# Changing a nanobody against a RelE/StbE toxin

The starting design is a 126-residue nanobody (VHH) set against a bacterial type II toxin-antitoxin mRNA interferase of the RelE/StbE family. All structures and binding effects here are computed rather than measured, so they could be mistaken.

Target: MVLYKTPSFIRAAKQLIKKNPYISNDFKNTLEKLAEDPFDAQLKTHKLKGRLFGSYACSVNYEIRIIFQLIKDDDKREKIILFEGIGTHDNVY

Starting nanobody: QVQLQESGGGLVMTGGSLRLSCAVSGRTSSNYAVAWFRQAPGKEREFVSGMFVRVGYPYSADSVKDRFTISRDKTKNTVYLQMNSLKPEDTAVYYCAARSPYDVSGGEEPEEYDYWGQGTQVTVSS

Computed backbone of the complex, before any changes:
């Protein structure tokens, strides 16, 4: 999987880790699992509705979610994960 | 190995529109993030809008996202910035910039971009 990261995702992730250093390992492990299989059962990945239609959310832990899209590039025969956001349930939905 | 050339700048009245173009040439990978920055006199370059060109996914500064739209034409290797409802504070030199093909992260800081065009002047008068 090829990983694309938006500026807003990068900013949110840096701020979140700065305020909560204890989630660093969970965040790293979540990204590794997403790169291997975005539908791994431990990720609790689900489709979003409404204004986030077409995106998915997964769990870093019980509180923190990552919002992303899955894009298939048929021309290059590659799958892309595009990270859109990260934060608590109330902040990302 | 990537060259960028901006065009489409000019003088426009408040409330008017312009479309800037950024022609991308050189190595033909479409993995670059292309972004528009602007610099007003006496100010630092500021991020305006960017795109992951391969997937056509835009990201814009909050201050312009309702008025400016970034797009691309893959067949012409060109990225566009449509600027609507222009205001005098939009007056600046507009630069397009591209990020290395091995880093598919979008960035809002000029230091994160490897290739730069020469800029095109946009002037918005009252």
């Amino acid at each position: 999987m090829v990983l694309y990261k938006t500026p807003s995702f990068i900013r949110a992730a840096k701020q979140l880790i700065k305020k909560n250093p204890y989630i660093s390992n969970d965040f790293k492990n979540t990204l590794e699992k997403l790169a291997e299989d975005p539908f791994d059962a431990q990720l609790k990945t689900h489709k979003l509705k409404g204004r986030l239609f077409g995106s998915y959310a997964c769990s870093v832990n019980y509180e923190i979610r990552i919002i992303f899209q899955l894009i298939k590039d048929d021309d290059k025969r590659e799958k892309i994960i595009l990270f859109e956001g990260i934060g608590t349930h109330d902040n990302v939905y | 190995q990537v060259q960028l050339q901006e065009s489409g700048g000019g003088l426009v009245m408040t409330g008017g529109s312009l479309r800037l173009s950024c022609a991308v040439s050189g190595r033909t990978s479409s993995n670059y993030a292309v972004a528009w920055f602007r610099q007003a006199p006496g100010k630092e370059r500021e991020f305006v809008s960017g795109m992951f060109v391969r997937v056509g996914y835009p990201y814009s500064a909050d201050s312009v996202k309702d008025r400016f739209t970034i797009s691309r034409d893959k067949t012409k290797n060109t990225v566009y910035l449509q600027m609507n409802s222009l205001k005098p504070e939009d007056t600046a030199v507009y630069y397009c910039a591209a990020r290395s093909p091995y880093d598919v992260s979008g960035g809002e800081e000029p230091e994160e971009y490897d290739y730069w065009g020469q800029g095109t002047q946009v002037t918005v008068s009252s």

Numbering runs sequentially along each chain, without an antibody scheme. The binder's CDR2 lies across the target's strands around Y4, I71 and L82. CDR3 makes backbone hydrogen bonds with target K5, and its E108 forms a salt bridge with R11 on a helix. Each round changes the binder, starting from the working design, the best so far.

## Round 1: N31R

N31 in CDR1 only grazes target Y4. On a quick pass, N31R seems to hurt predicted binding. No reliable pose emerges, though arginine may be too long for this spot.

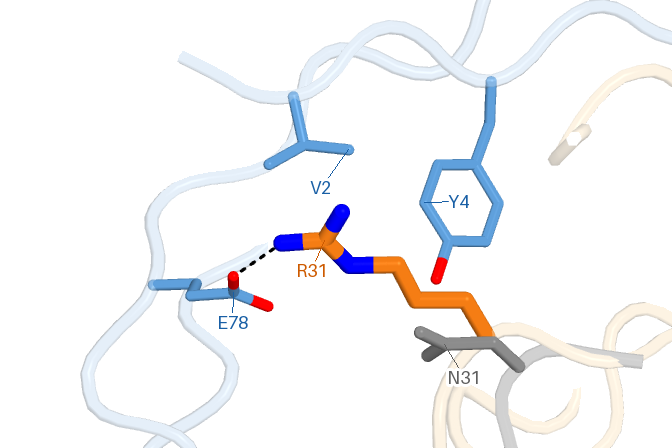
N31R near target V2, Y4 and E78, with the old side chain gray, the new one orange and target residues blue. Here and below, any dashes link polar atoms that lie close in one sampled model; the text follows the consensus of the predictions, so the two can differ.

## Round 2: V55P

V55 in CDR2 rests against target Y4 and I71. Judged against the working design, V55P confers weaker predicted binding. The pose becomes uncertain, perhaps because proline restricts the loop's backbone.

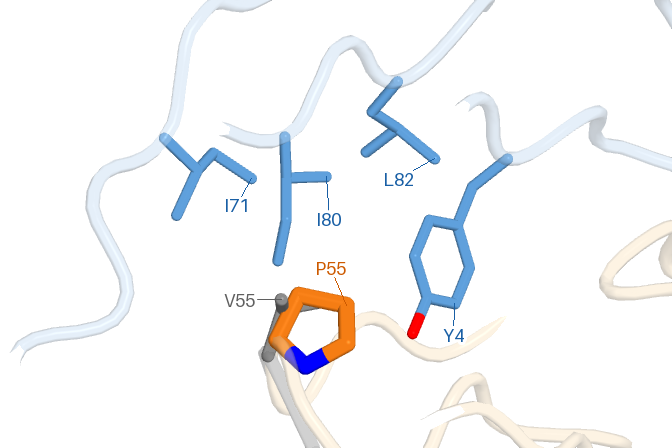
V55P near target Y4, I71, I80 and L82.

## Round 3: Y59I

Y59 in CDR2 leans on target P7. Predicted binding with Y59I worsens sharply, and the model cannot place the binder reliably. Aromatic rings stack well on proline, which branched isoleucine probably cannot imitate.

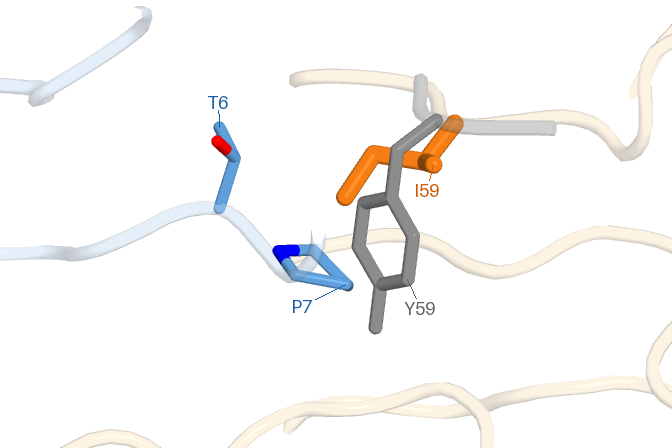
Y59I beside target T6 and P7.

## Round 4: V104I

V104 in CDR3 touches target Y4 and pairs with K5's backbone. Introducing V104I leaves predicted affinity about level, so valine stays. Isoleucine contacts L3 and Y4 but lacks the K5 hydrogen bond, possibly an even trade.

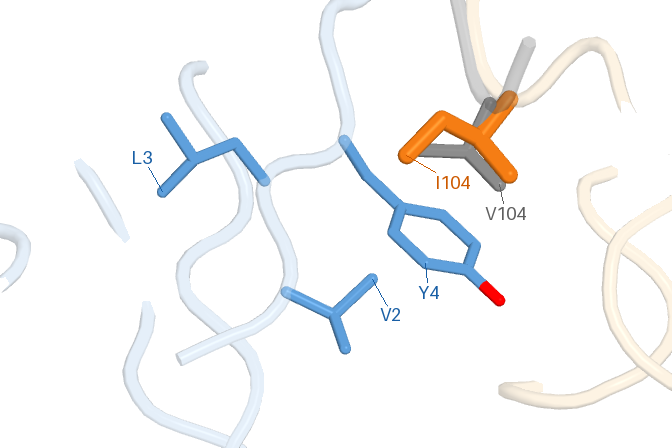
V104I beside target V2, L3 and Y4.

## Round 5: Y57P

Y57 in CDR2 covers target T6 and L82 and hydrogen-bonds to E84. At first pass, Y57P seems to hurt predicted binding badly. There is no dependable pose; proline likely lacks the reach and may distort the loop.

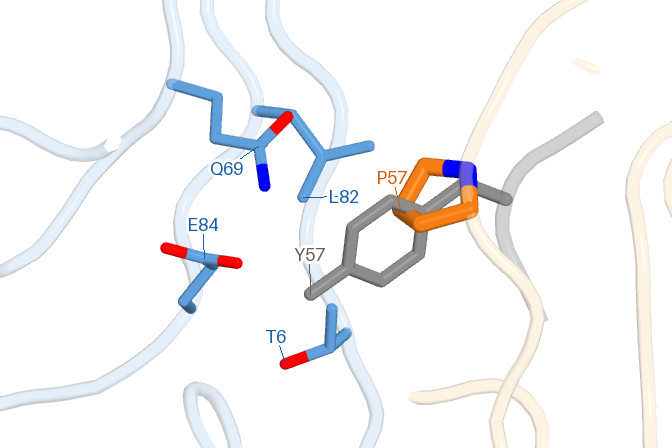
Y57P laid onto the earlier pose, near target T6, Q69, L82 and E84.

## Round 6: Y102R

Y102 in CDR3 has no consistent target contact. Against the working design, Y102R confers improved predicted binding and is carried forward. Arginine makes no lasting contact here either, so the contacts don't explain the gain.

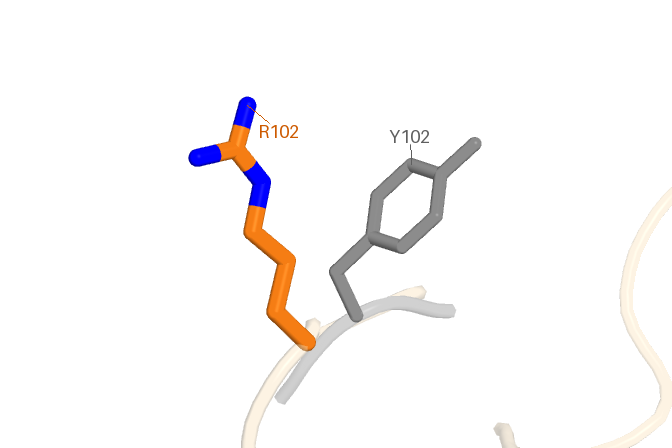
Y102R, with no target residue close enough to draw.

## Round 7: S100T, V104I and S105D

In CDR3, S100 has no regular target contact, V104 meets Y4 and K5's backbone, and S105 brushes K5 and I10. Predicted binding with the trio improves, and all three are kept.

T100 stays off the target. I104 keeps Y4 and pairs with the backbones of L3 and K5, while D105 lies against K5 and I10 and forms a salt bridge with K5. Binder D103 now touches L3 and hydrogen-bonds to its backbone. Better strand pairing and charge matching could explain the gain, but no single change can take credit.

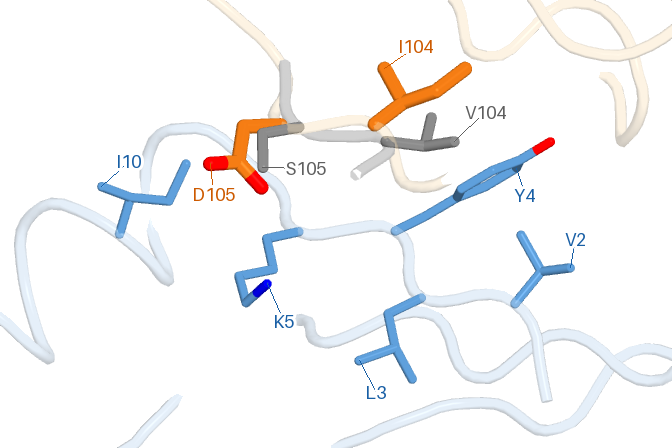
V104I and S105D along target V2, L3, Y4, K5 and I10.

## Round 8: P58T

P58 in CDR2 makes no sustained target contact. Introducing P58T greatly lowers predicted affinity. Threonine also stays clear, while binder R54 loses touch with target K76. Proline may hold CDR2 in shape for its neighbors.

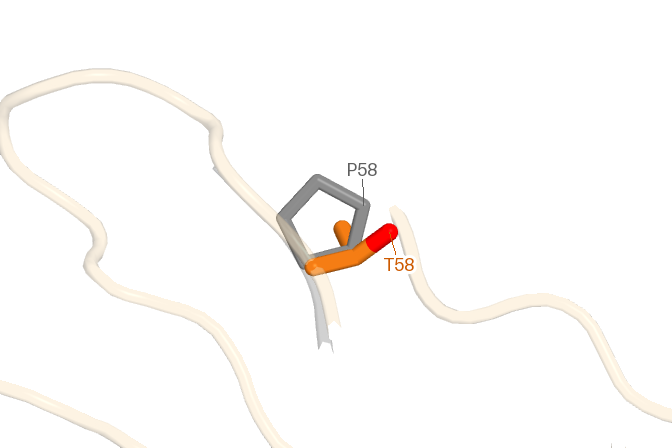
P58T, with no target residue close enough to draw.

## Round 9: F52L and P58T

F52 in CDR2 nestles among target Y4, K5, T6 and L82, while P58 stays off the surface. A quick look suggests the pair badly hurts predicted binding, leaving no trustworthy pose. Leucine may underfill the site, but P58T is already costly alone, so leucine's share is unclear.

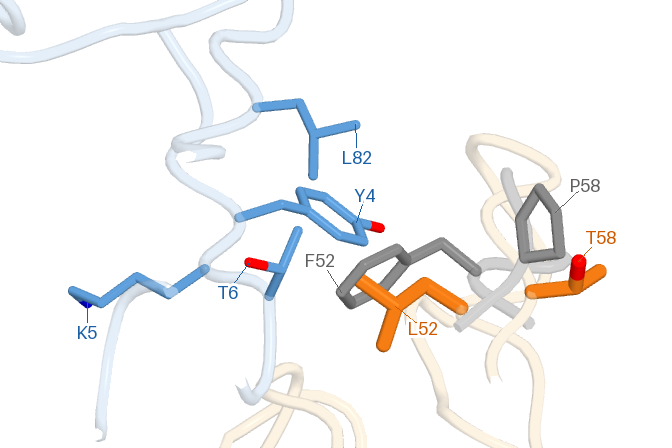
F52L and P58T, with target Y4, K5, T6 and L82.

## Round 10: D114N

D114 in CDR3 has no persistent target contact. Compared with the working design, D114N confers diminished predicted binding. Asparagine has none either, but binder D103 stops resting against target L3. The charge may help organize the loop.

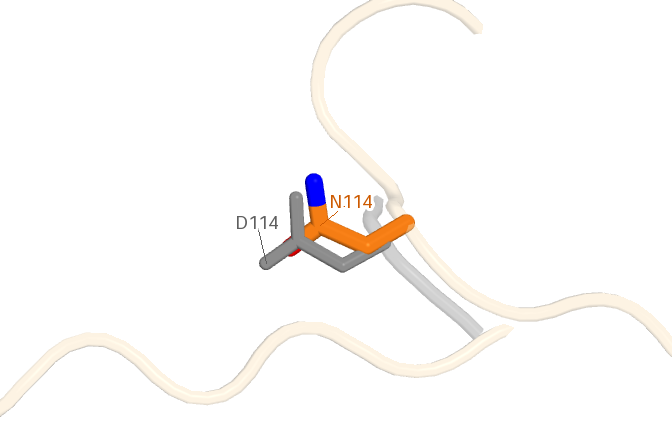
D114N, with no target residue close enough to draw.

## Round 11: R99L

R99, at the start of CDR3, does not steadily touch the target. Predicted binding with R99L improves, and it joins the working design. Leucine stays off the target too, and binder D105 loses some packing against K5, so the contacts leave this gain unexplained.

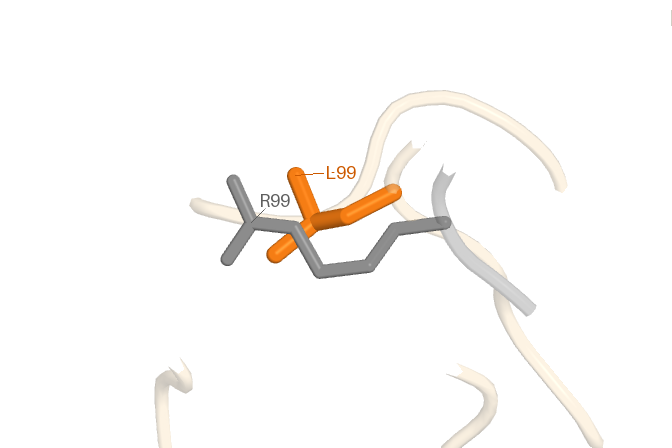
R99L, with no target residue close enough to draw.

## Round 12: D105T

D105 forms a salt bridge with target K5 and touches I10. Introducing D105T steeply lowers predicted affinity. Threonine keeps I10 but loses the bridge, and binder R102 loses the contacts it has by now with target M1 and V2. The negative charge probably anchors this stretch.

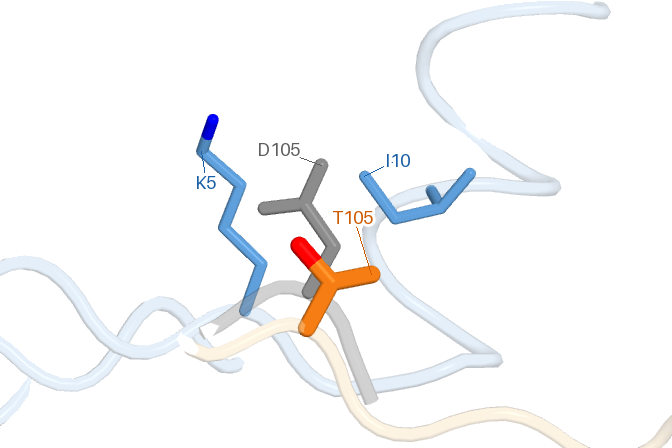
D105T beside target K5 and I10.

## Round 13: R102K

R102 hydrogen-bonds to target M1's backbone and lies against V2. On a quick pass, R102K seems to weaken predicted binding. Lysine merely skims V2 and Y4, suggesting that arginine's reach and hydrogen-bonding group matter beyond charge.

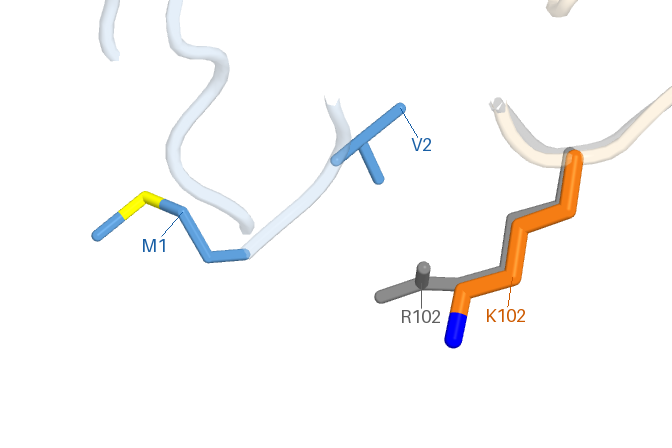
R102K near target M1 and V2.

## Round 14: R102Y

This puts the original tyrosine back in place of the arginine touching target M1 and V2. Judged against the working design, R102Y confers much weaker predicted binding. Tyrosine finds no stable contact, and binder D103 loses its packing with L3, though D105 regains its own with K5. Arginine apparently helps secure the target's N-terminus.

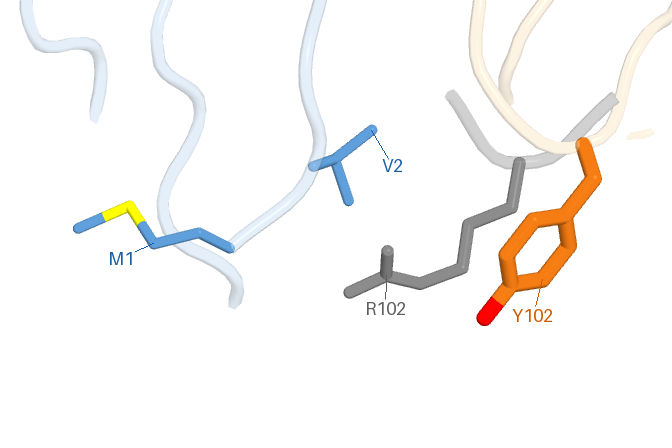
R102Y near target M1 and V2.

## Round 15: R54I and Y57R

R54 in CDR2 forms salt bridges with target D73 and E78 and touches I80; Y57 meets L82 and hydrogen-bonds to E84. Predicted binding with the pair worsens greatly, with no reliable pose. Losing the salt bridges is a plausible cause, though the changes are not separated.

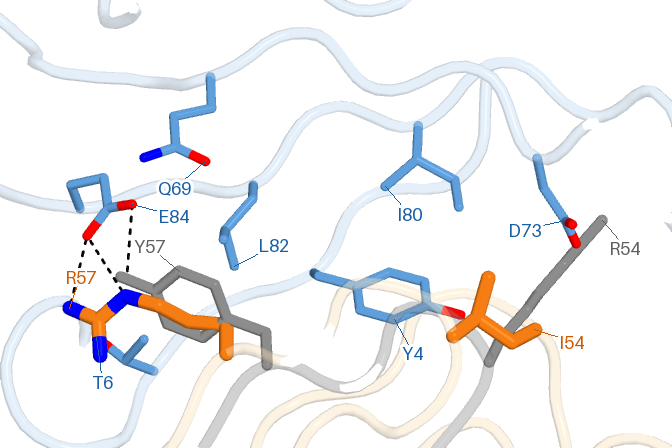
R54I and Y57R near target D73, I80, Q69, L82 and E84.

## Round 16: R54M and V55T

R54 pairs with target D73 and E78, while V55 contacts Y4 and I71. Introducing both changes lowers predicted affinity. M54 touches D73 and I80 without salt bridges, and T55 keeps valine's contacts and adds I80. Lost charge pairing may be responsible, though a more polar residue at 55 could contribute.

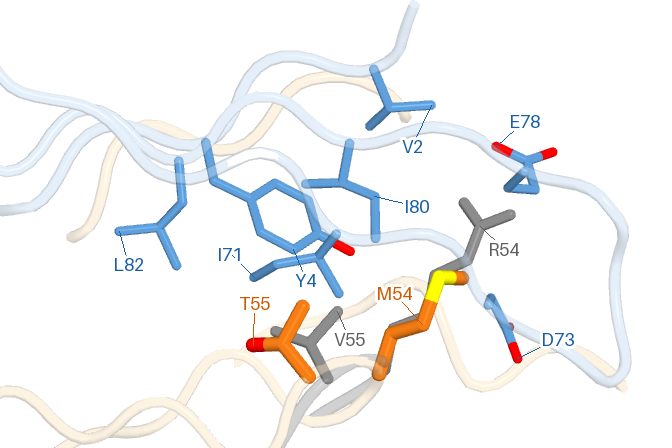
R54M and V55T among target Y4, I71, D73, E78 and I80.

## Round 17: R54V and G107L

R54 engages target D73, E78 and I80, and G107 in CDR3 just brushes P7. At first pass, the pair seems to hurt predicted binding severely. V54 touches only D73. L107 meets P7 and binder Y32 meets Y4, but binder N31 loses a hydrogen bond to Y4 and R102 lets go of M1 and V2. Again, missing salt bridges are a suspect, but either change could contribute.

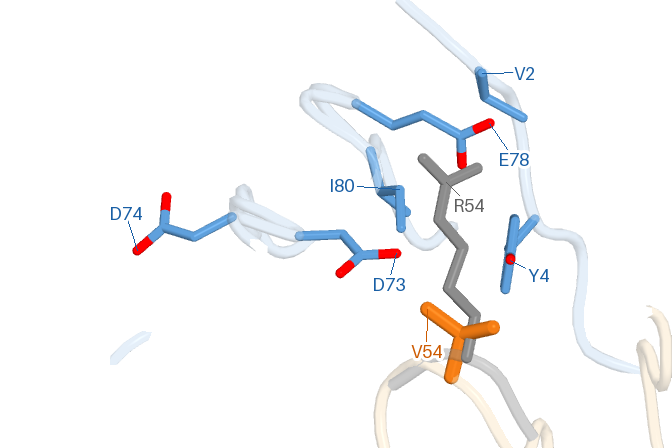
R54V near target D73, E78 and I80.

## Round 18: F52N, V55D and Y59R

These CDR2 residues cover target Y4, K5, T6 and L82 (F52), Y4 and I71 (V55), and P7 (Y59). Against the working design, the trio confers far weaker predicted binding, and the pose is unresolved. Polar and charged side chains probably suit this largely nonpolar surface poorly.

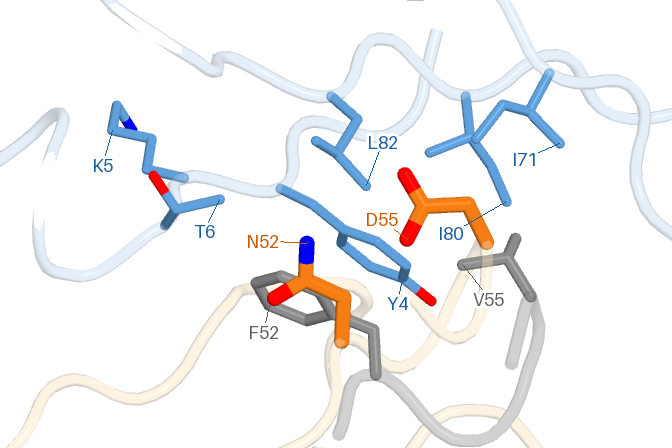
F52N and V55D laid onto the earlier pose, near target Y4, T6, I71 and L82.

## Round 19: Y57R and G106L

Y57 touches target L82 and hydrogen-bonds to E84, while G106 in CDR3 pairs with K5's backbone. Predicted binding with these changes improves, and both are kept.

R57 retains L82 and hydrogen-bonds to Q69 instead. L106 preserves the backbone bond and adds contact with P7. Binder E112 gains a salt bridge with target K14, and D105 shifts its packing from I10 to K5. Either change could drive the gain, but arginine is evidently tolerated at 57 here, which points toward R54I in round 15.

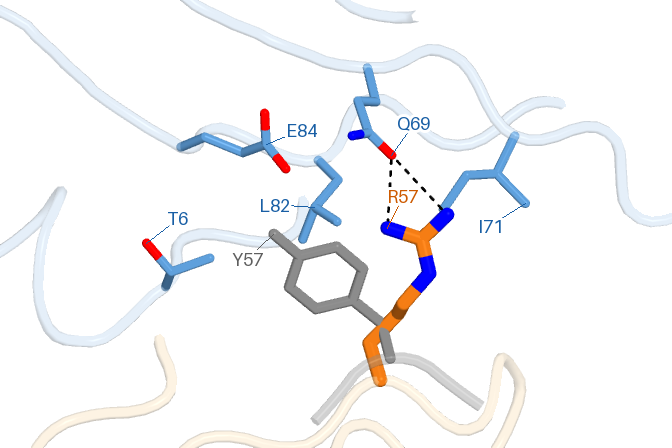
Y57R near target T6, Q69, I71, L82 and E84.

## The best design

Round 19 gives the overall best, carrying Y57R, R99L, S100T, Y102R, V104I, S105D and G106L. Its predicted binding is far better than the start's, with a confidently modelled interface.

Final nanobody: QVQLQESGGGLVMTGGSLRLSCAVSGRTSSNYAVAWFRQAPGKEREFVSGMFVRVGRPYSADSVKDRFTISRDKTKNTVYLQMNSLKPEDTAVYYCAALTPRDIDLGEEPEEYDYWGQGTQVTVSS

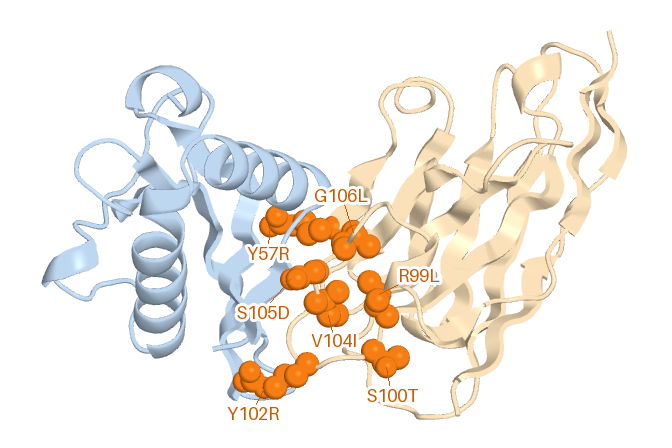
The final complex, with the target pale blue, the binder pale orange and side chains that differ from the start as orange spheres.

## What this target wants

The predictions favor a CDR3 that runs along the target's first strand, with binder positions 103, 104 and 106 hydrogen-bonding to the L3 and K5 backbone. Around that, they favor arginine at 102 for target M1, V2 and E78, aspartate at 105 for K5, and nonpolar side chains at 104 and 106 for Y4 and P7. Binder E108 and E112 complement target R11 and K14.

In CDR2, the favored pattern is aromatics at 52 and 59 and valine at 55 over the nonpolar patch, with arginine at 54 facing target D73 and E78. Position 57 accepts tyrosine or arginine, both able to cover L82 and reach a polar partner. Away from direct contact, the models prefer binder P58, L99 and D114.

They disfavor proline at 55 or 57, arginine at 31, polar replacements across the nonpolar patch, and removing the charge at 54, 102 or 105.